# A nanobody against an ArsR-type helix-turn-helix protein

The site on this HTH arsR-type domain-containing protein from Lactobacillaceae posed a problem of mixed chemistry. Its helices and loops set leucines, alanines and tyrosines among charged side chains of both signs. A binder had to cover the nonpolar surface without stripping water from charges it could not pair.

Target sequence: MIMKTEMIDELEQIFKLLGNRTRLKIITLLREHTYNVKELVAALEMEQSAVSHQLKLLREAQLVQTTKRGRTVYYYLADSHILILLDNALIHMDHVRRHEECHD

Starting nanobody: EVQLVESGGGVVQPGGSLRLSCAASGSVSSINVMAWYRQAPGKQRELVALINSKGSTASADSVKGRFTISRVNAKDTVYLQMNSLRPEDTALYYCYMFNSSPSTLATYWGQGTLVTVSS

Modelled complex:
């Protein structure tokens, strides 16, 4: 595979978005289940405008998508490749933690 | 090591009530979110209710007015008071806790407690 400059720029932007504690909290919650804005506001203990801003950034980068249930909009992680990326990162973090828990 | 211990499930008739409880054990500093999820046979797991460390709550539309979530921070314990139970509330109910302190980003799940609503 050959990565053109535009693809490198887009990939860089995705990792910059993932490198934020608040957005990682949102993604961690969305990995577990879909959420509407009120549920995310409660879970994150943030103002709704701040949560909505973070969700907009994630949606514009196609890291999250939305669906309606009745009149309520729910957020979820966009596709299986994002979930696979997160799972691999979590597996790596778990290996690091297990090594740190091993005896010296 | 954090372990979640659920209790309070059982068999109840429609219109009845149950109270679920779940306590975290082990070395837990502070827990941001405590929640209850449920999974009925053949269905996806869904959020029932959550409560944050400040006492703010959110609930699924299907349970509003019937279920009340509460927590006791000193005991790291979350409760779900379930009133006016319906057959569609039959499910395995899971306790969930989320810790997002500066040094920890972690999720914890209980084993689940079965609630059966049948006549």
């Amino acid at each position: 595979m050959i990565m053109k400059t535009e693809m490198i720029d887009e990939l860089e932007q995705i990792f910059k978005l993932l490198g934020n504690r608040t957005r990682l909290k949102i993604i961690t919650l969305l990995r577990e289940h879909t959420y509407n804005v009120k549920e995310l506001v409660a879970a994150l203990e943030m103002e709704q405008s701040a949560v909505s801003h973070q969700l907009k950034l994630l949606r514009e980068a196609q890291l999250v998508q939305t669906t309606k249930r009745g009149r309520t909009v729910y957020y979820y992680l966009a596709d299986s490749h994002i979930l696979i990326l997160l799972d691999n990162a979590l597996i790596h973090m778990d290996h690091v933690r297990r090594h740190e828990e091993c005896h010296d | 090591e954090v372990q979640l211990v659920e209790s309070g499930g059982g068999v109840v008739q429609p219109g009845g009530s149950l109270r679920l409880s779940c306590a975290a054990s082990g070395s837990v500093s502070s827990i941001n979110v405590m929640a209850w999820y449920r999974q009925a046979p053949g269905k996806q797991r869904e959020l029932v209710a959550l409560i944050n460390s400040k006492g703010s709550t959110a609930s699924a539309d299907s349970v509003k007015g019937r279920f009340t979530i509460s927590r006791v921070n000193a005991k790291d314990t979350v409760y779900l008071q379930m009133n006016s139970l319906r057959p569609e509330d039959t499910a395995l109910y899971y306790c969930y806790m989320f810790n997002s302190s500066p040094s920890t980003l972690a999720t914890y799940w209980g084993q689940g407690t079965l609630v059966t609503v049948s006549s």

Numbering runs sequentially along each chain and follows no antibody scheme. All structures and outcomes here came from computation, and none from measurement.

In the starting model, the binder's CDR3 lay along the target helix running from Arg21 to Leu29. Its framework met target Glu32, His33 and Tyr35, while CDR1 and CDR2 covered target Glu39, Ala42, Ala43 and Glu45. A script chose the swaps, and each mutant was built on the running best, initially this design.

## Serine 53 to isoleucine and serine 100 to asparagine

This mutant scored below the starting design and was dropped. Binder Ser53, in CDR2, had hydrogen-bonded to target Glu45 through both backbone and side chain, while Ser100, in CDR3, had rested against target Lys25. Isoleucine has no hydroxyl to offer a carboxylate, which may have mattered, but the mutant could not be placed reliably and its contacts remained unknown.

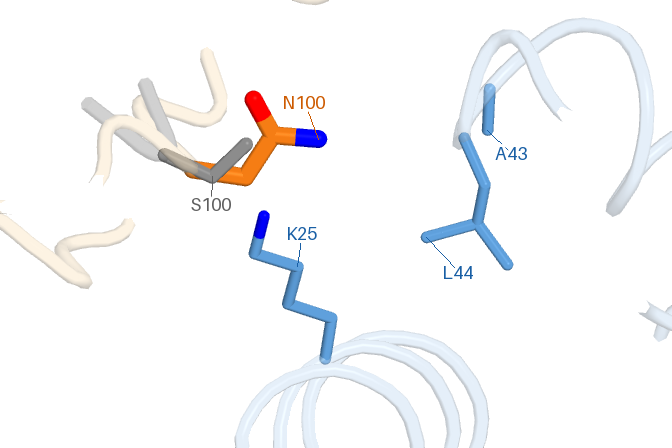
Serine 100 to asparagine near target Lys25, Ala43 and Leu44, with the old side chain gray, the new one orange and target residues blue. Only one of the repeated predictions is pictured each time, with dashes for its possible hydrogen bonds; the discussion ignores those that don't recur across predictions.

## Leucine 50 to isoleucine, serine 53 to aspartate and tyrosine 96 to histidine

Together these swaps scored far below the running best, and none was kept. In the binder's CDR2, Leu50 had leaned on target Ala42, whereas Tyr96 in CDR3 had only grazed target Leu29 and Glu32. No dependable pose emerged. Aspartate at 53 would have put a negative charge beside target Glu45, a plausible source of repulsion, though the other swaps could have contributed.

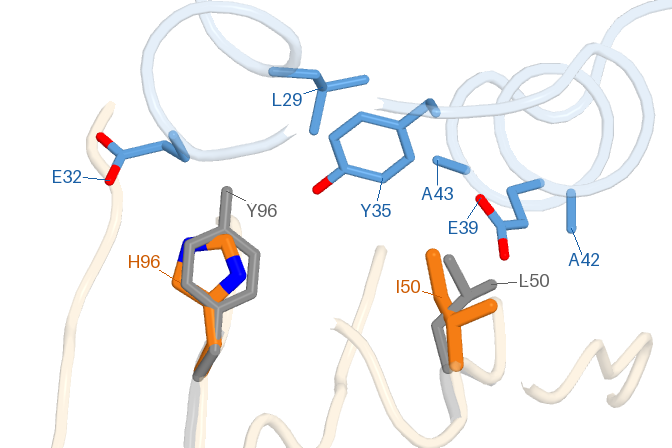
Leucine 50 to isoleucine and tyrosine 96 to histidine, overlaid on the earlier pose near target Leu29, Glu32 and Ala42.

## Serine 59 to arginine, leucine 105 to threonine and threonine 107 to lysine

The mutant scored far below the starting design, which stayed in place. All three binder positions had been peripheral: Ser59 in CDR2 brushed target Glu39, and in CDR3, Leu105 brushed target Lys25 and Thr28, and Thr107 target Thr28 and Glu32. New positive charges near glutamates might have seemed attractive, yet the model found no convincing arrangement. The light original contacts did not explain so large a drop.

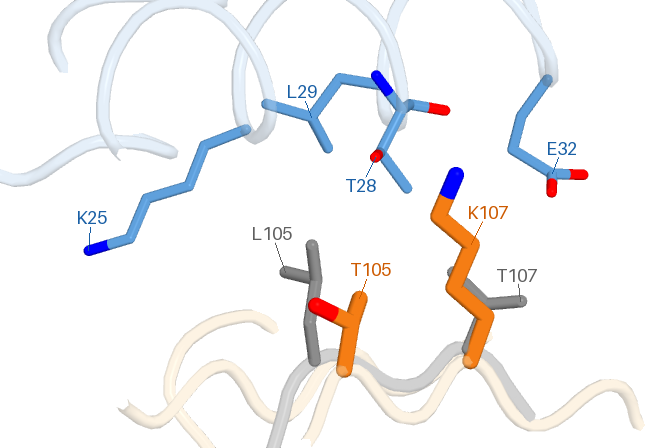
Threonine 107 to lysine and leucine 105 to threonine, overlaid on the earlier pose near target Lys25, Thr28 and Glu32.

## Leucine 50 to isoleucine and proline 102 to tyrosine

This pair scored far below the running best and was discarded. Binder Pro102, in CDR3, had accepted a backbone hydrogen bond from target Arg21. Tyrosine retains that carbonyl but adds bulk and frees the backbone. Isoleucine at 50 branches closer to the main chain than leucine and may have fitted poorly against target Ala42. With the pose uncertain, neither explanation could be checked.

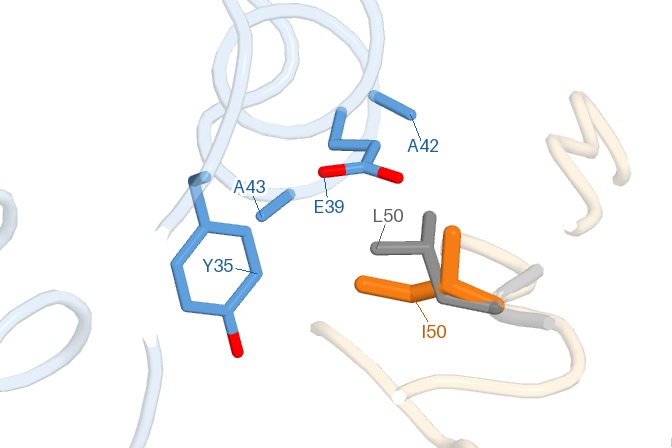
Leucine 50 to isoleucine beside target Tyr35, Glu39, Ala42 and Ala43.

## Leucine 50 to arginine, serine 101 to tryptophan and proline 102 to alanine

Scoring far below the running best, this mutant was also set aside. It had no trustworthy pose. Arginine would have brought a long, charged side chain to a nonpolar contact with target Ala42. In CDR3, tryptophan replaced a serine that had just reached target Arg21, and alanine removed the proline's constraint. Either crowding or a changed loop shape could have been responsible.

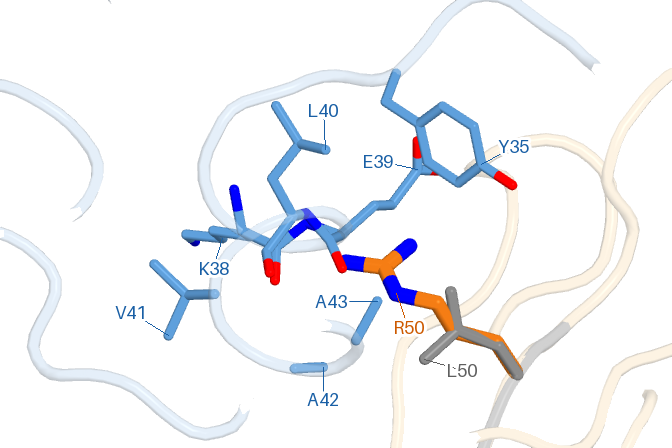
Leucine 50 to arginine, overlaid on the earlier pose near target Tyr35, Glu39, Ala42 and Ala43.

## Serine 30 to glycine and proline 102 to glutamine

These swaps scored above the starting design, and the mutant became the running best. Binder position 30, in CDR1, had no lasting contact with the target before or after. Binder Gln102 made the same backbone hydrogen bond to target Arg21 as proline had, so that bond did not need the ring. The contacts left the gain unexplained, although both swaps allow more backbone freedom and may have let the loops settle.

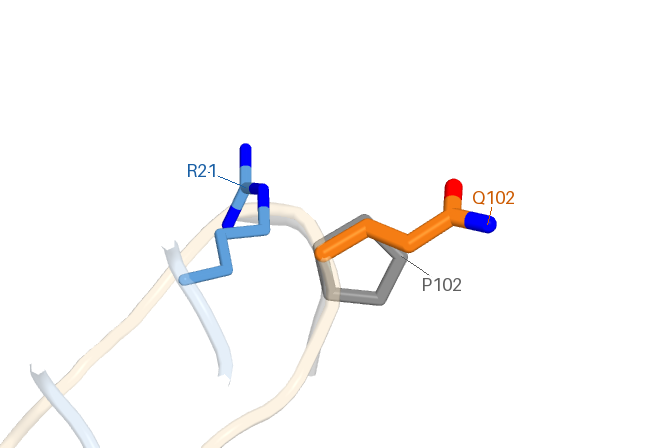
Proline 102 to glutamine beside target Arg21.

## Asparagine 32 to aspartate, asparagine 52 to isoleucine and serine 53 to threonine

The combination scored far below the new running best and was rejected. All three binder residues had bordered target Glu45: Asn32 in CDR1 grazed it, Ser53 hydrogen-bonded to it, and Asn52 in CDR2 lay against it while bonding to the backbone of target Ala42. The mutant's placement was unresolved, but adding an acid and removing an amide donor probably made poorer surroundings for that glutamate.

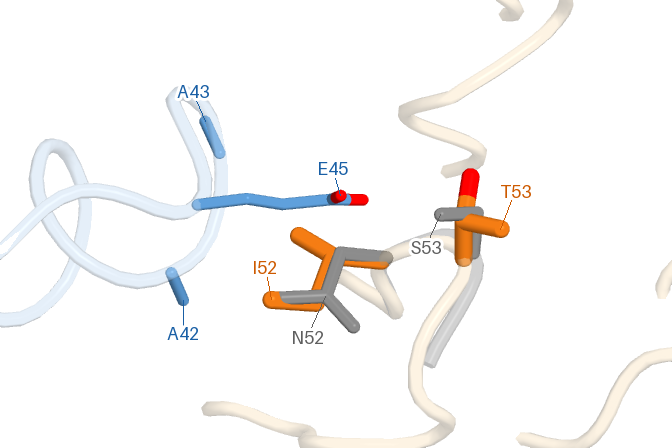
Asparagine 52 to isoleucine and serine 53 to threonine, overlaid on the earlier pose near target Ala42, Ala43 and Glu45.

## Asparagine 52 to serine, threonine 57 to serine and leucine 105 to phenylalanine

This mutant scored above the running best, and all three swaps were carried forward. Binder Ser52 gave up asparagine's bond to the target Ala42 backbone and hydrogen-bonded to target Glu45, while neighbouring Ser53 lost its side-chain bond to that glutamate. Ser57, also in CDR2, came just within reach of target Ala42.

Binder Leu105 had by then settled against target Leu24 and Lys25, and the broader phenylalanine covered target Thr28 as well. Binder Leu47 and Leu50 also gained contact with target Tyr35. Both the short hydroxyl donor and the wider nonpolar cover may have helped, but their shares could not be separated.

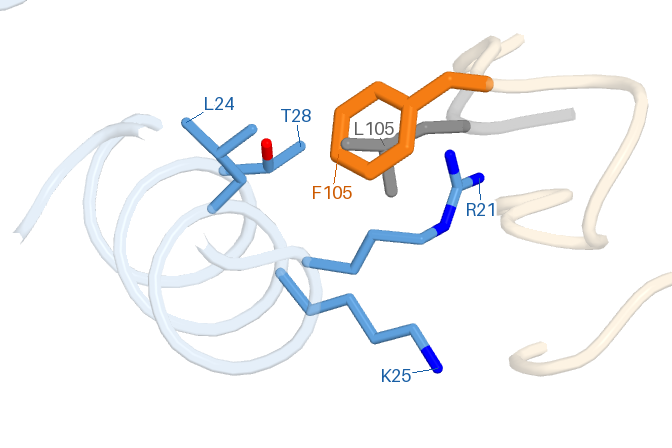
Leucine 105 to phenylalanine beside target Arg21, Leu24, Lys25 and Thr28.

## Leucine 50 to valine, phenylalanine 98 to leucine and serine 100 to aspartate

The resulting design scored above the running best and replaced it. Where binder Ser100 had simply touched target Lys25, aspartate formed salt bridges with both target Arg21 and Lys25. Those side chains lie one helical turn apart, well placed to share a carboxylate.

Binder Val50 kept leucine's contact with target Ala43 and traded target Tyr35 and Ala42 for Glu39. In CDR3, Leu98 covered target Lys25, Thr28 and Leu29, as phenylalanine had. Elsewhere, binder Asp61 gained a hydrogen bond to target Tyr74, and binder Ser53 recovered its bond to target Glu45. Charge pairing was the most obvious explanation, though it was not tested alone.

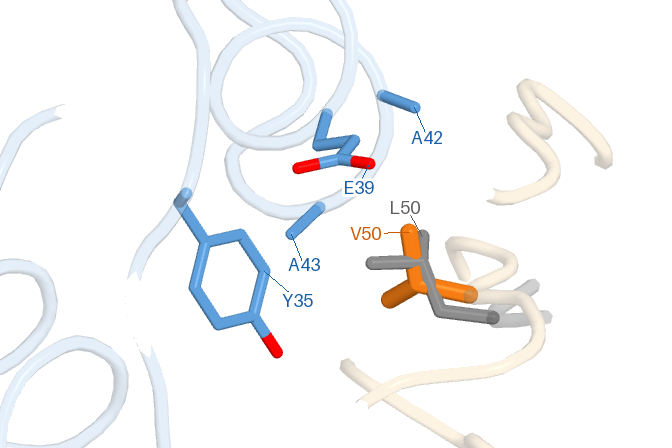
Leucine 50 to valine beside target Tyr35, Glu39, Ala42 and Ala43.

## Valine 50 to arginine and serine 56 to isoleucine

These two CDR2 swaps scored far below the running best and went no further. Binder Val50 had sat against target Glu39 and Ala43, and binder Ser56 against target Ala42. Arginine could in principle have paired with the glutamate, but no credible complex was predicted. A space that suited valine may have been too tight for it.

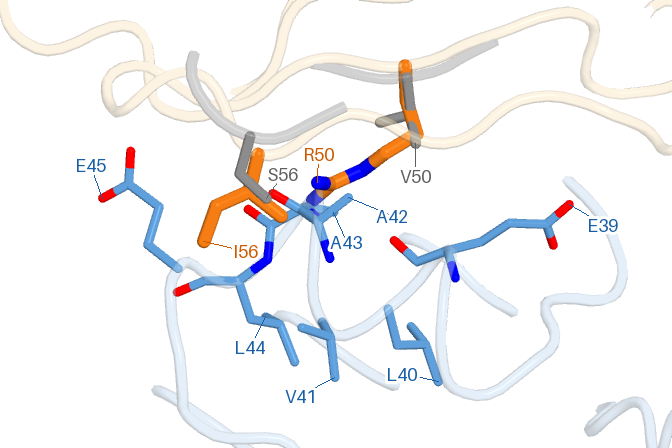
Valine 50 to arginine and serine 56 to isoleucine, overlaid on the earlier pose near target Glu39, Ala42 and Ala43.

## Asparagine 32 to arginine, lysine 54 to tyrosine and phenylalanine 105 to isoleucine

The running best stood, since this mutant scored far below it. Binder Asn32 had skimmed target Lys25, so arginine there risked repulsion. Lys54, in CDR2, had held target Glu45 through its backbone, and tyrosine removed a positive charge near that acid. Isoleucine at 105 offered less surface than the ring that had spanned target Arg21, Lys25 and Thr28. Without a reliable pose, these remained possibilities.

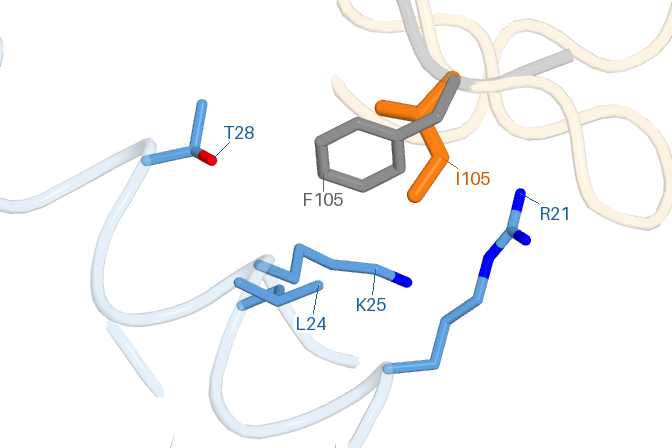
Phenylalanine 105 to isoleucine, overlaid on the earlier pose near target Arg21, Leu24, Lys25 and Thr28.

## Valine 33 to isoleucine and serine 56 to isoleucine

This mutant scored about level with the running best and was not adopted. In CDR1, Ile33 kept valine's contact with target Ala43 and also reached target Leu29, but binder Leu98 lost that same leucine, so the changes may have cancelled. Binder Ile56 lay against target Ala42 as serine had. Its tolerance here pointed to arginine 50 as the likelier problem when those two swaps were paired earlier.

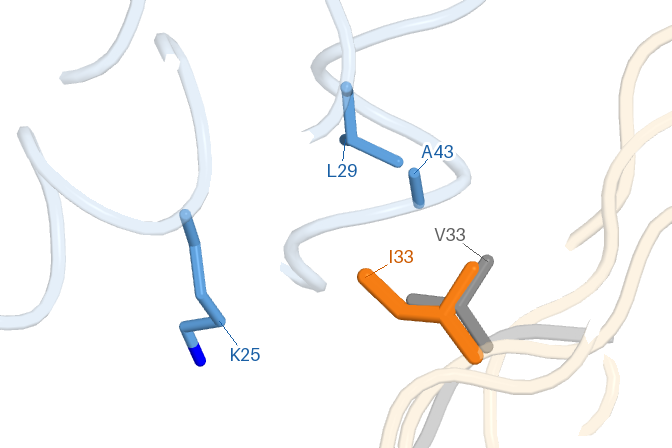
Valine 33 to isoleucine beside target Lys25, Leu29 and Ala43.

## Aspartate 100 to asparagine, serine 101 to histidine and threonine 104 to lysine

With these CDR3 swaps the design scored far below the running best and was dropped. Binder Asp100 had bridged target Arg21 and Lys25, while the backbones of binder Ser101 and Thr104 had bonded to the same arginine. The model could not settle on a pose. Neutralizing the aspartate and adding a lysine probably left the loop mismatched to this positive patch.

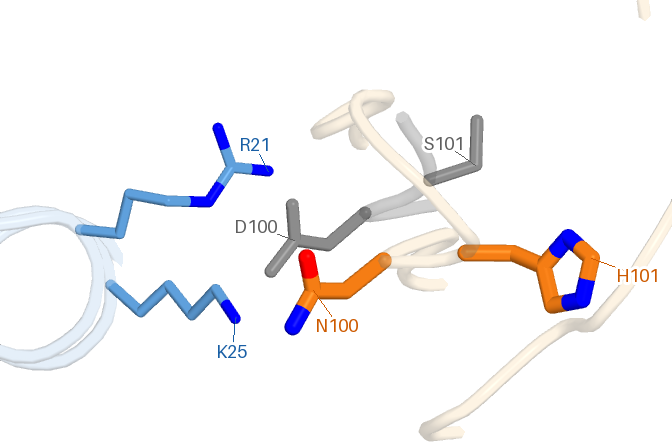
Aspartate 100 to asparagine and serine 101 to histidine beside target Arg21 and Lys25.

## Serine 52 to asparagine, aspartate 100 to phenylalanine and phenylalanine 105 to leucine

This set scored below the running best and was not kept. Binder Phe100 lay against target Leu24 and Lys25 but could form neither salt bridge, and binder Leu105 only grazed target Thr28 and Leu90. Binder Asn52 bonded to the target Ala42 backbone again, while the hydrogen bonds from binder positions 52 and 54 to target Glu45 disappeared. The new nonpolar contact apparently did not repay these losses.

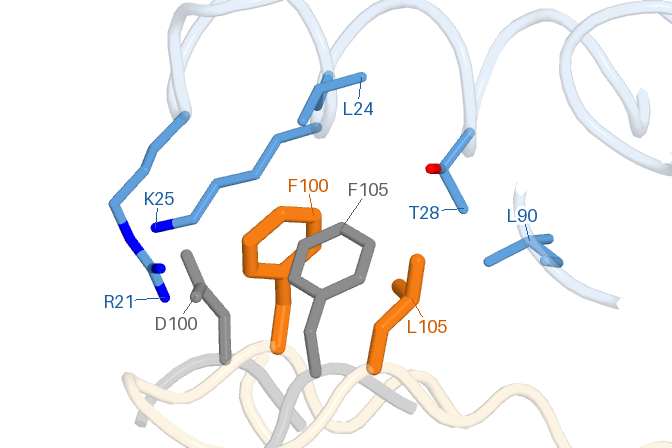
Aspartate 100 to phenylalanine and phenylalanine 105 to leucine beside target Arg21, Leu24, Lys25, Thr28 and Leu90.

## Valine 50 to tyrosine and serine 52 to leucine

The pair scored far below the running best, leaving it unchanged. Both swaps enlarged CDR2 side chains that already touched the target, and no well-defined pose resulted. Tyrosine may have crowded target Glu39 and Ala43, while leucine could not replace serine's hydrogen bond to target Glu45.

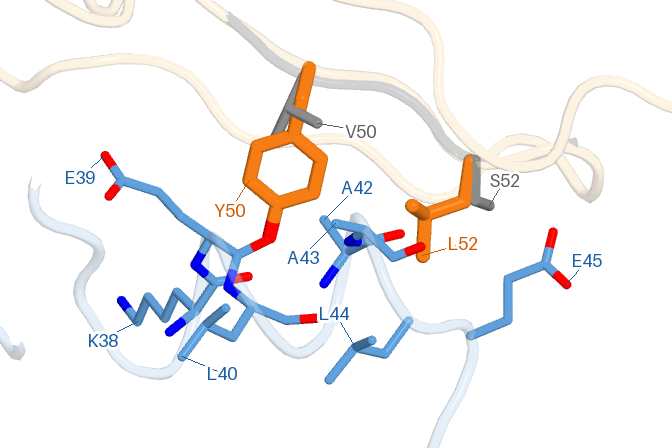
Valine 50 to tyrosine and serine 52 to leucine, overlaid on the earlier pose near target Glu39, Ala42, Ala43 and Glu45.

## Isoleucine 31 to aspartate and threonine 104 to valine

This mutant scored above the running best, and both swaps were kept. In CDR1, Ile31 had made no persistent contact, whereas aspartate formed a salt bridge with target Lys25. Binder Val104 preserved the backbone bond to target Arg21, which did not require threonine's hydroxyl.

Elsewhere, binder Arg45 gained a salt bridge with target Glu32 and binder Ser56 bonded to the target Ala42 backbone, while binder Ser53 lost both bonds to target Glu45. The added charge pairs plausibly outweighed that loss, though neither swap was tried alone.

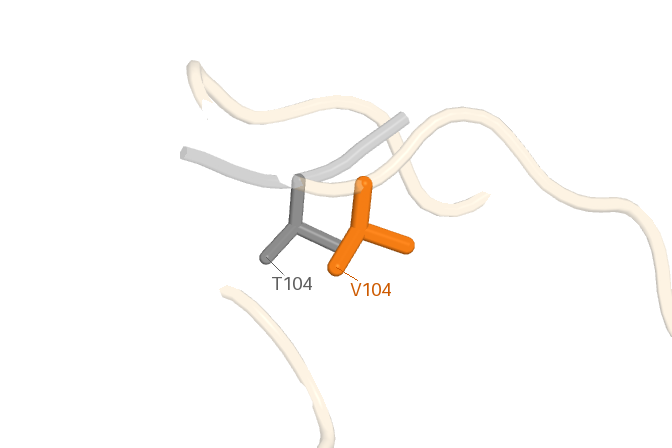
Threonine 104 to valine, with no target residue near enough to be drawn.

## The design and the site

That last mutant was the overall best. It scored far above the start, and its interface was predicted with confidence. It carried Gly30, Asp31, Val50, Ser52, Ser57, Leu98, Asp100, Gln102, Val104 and Phe105.

Final sequence: EVQLVESGGGVVQPGGSLRLSCAASGSVSGDNVMAWYRQAPGKQRELVAVISSKGSSASADSVKGRFTISRVNAKDTVYLQMNSLRPEDTALYYCYMLNDSQSVFATYWGQGTLVTVSS

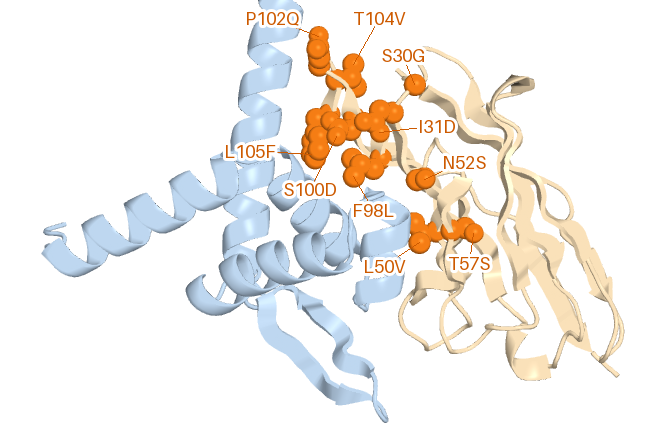
The final complex, with the target pale blue, the binder pale orange and side chains that differ from the start as orange spheres.

Because the swaps came in groups, the preferences at single positions remained inferences. The predictions favored acidic side chains facing target Arg21 and Lys25, with binder Asp100 pairing with both and Asp31 with the lysine. The CDR3 backbone at 101 and 104 supplied further bonds to the arginine. Alongside, they favored nonpolar cover for target Leu24, Thr28 and Leu29, from an aromatic ring at binder position 105 and a leucine at 98.

In CDR2, they favored a compact nonpolar residue at 50, against target Tyr35, Glu39 and Ala43, and a small hydrogen-bond donor at 52 for target Glu45. The unedited binder framework, notably Tyr37, Arg45, Leu47 and Trp109, held target Glu32, His33 and Tyr35.

The predictions disfavored combinations that put arginine, tyrosine or isoleucine at binder position 50, brought acidic or bulky nonpolar side chains toward target Glu45, or removed the negative charge facing target Arg21 and Lys25.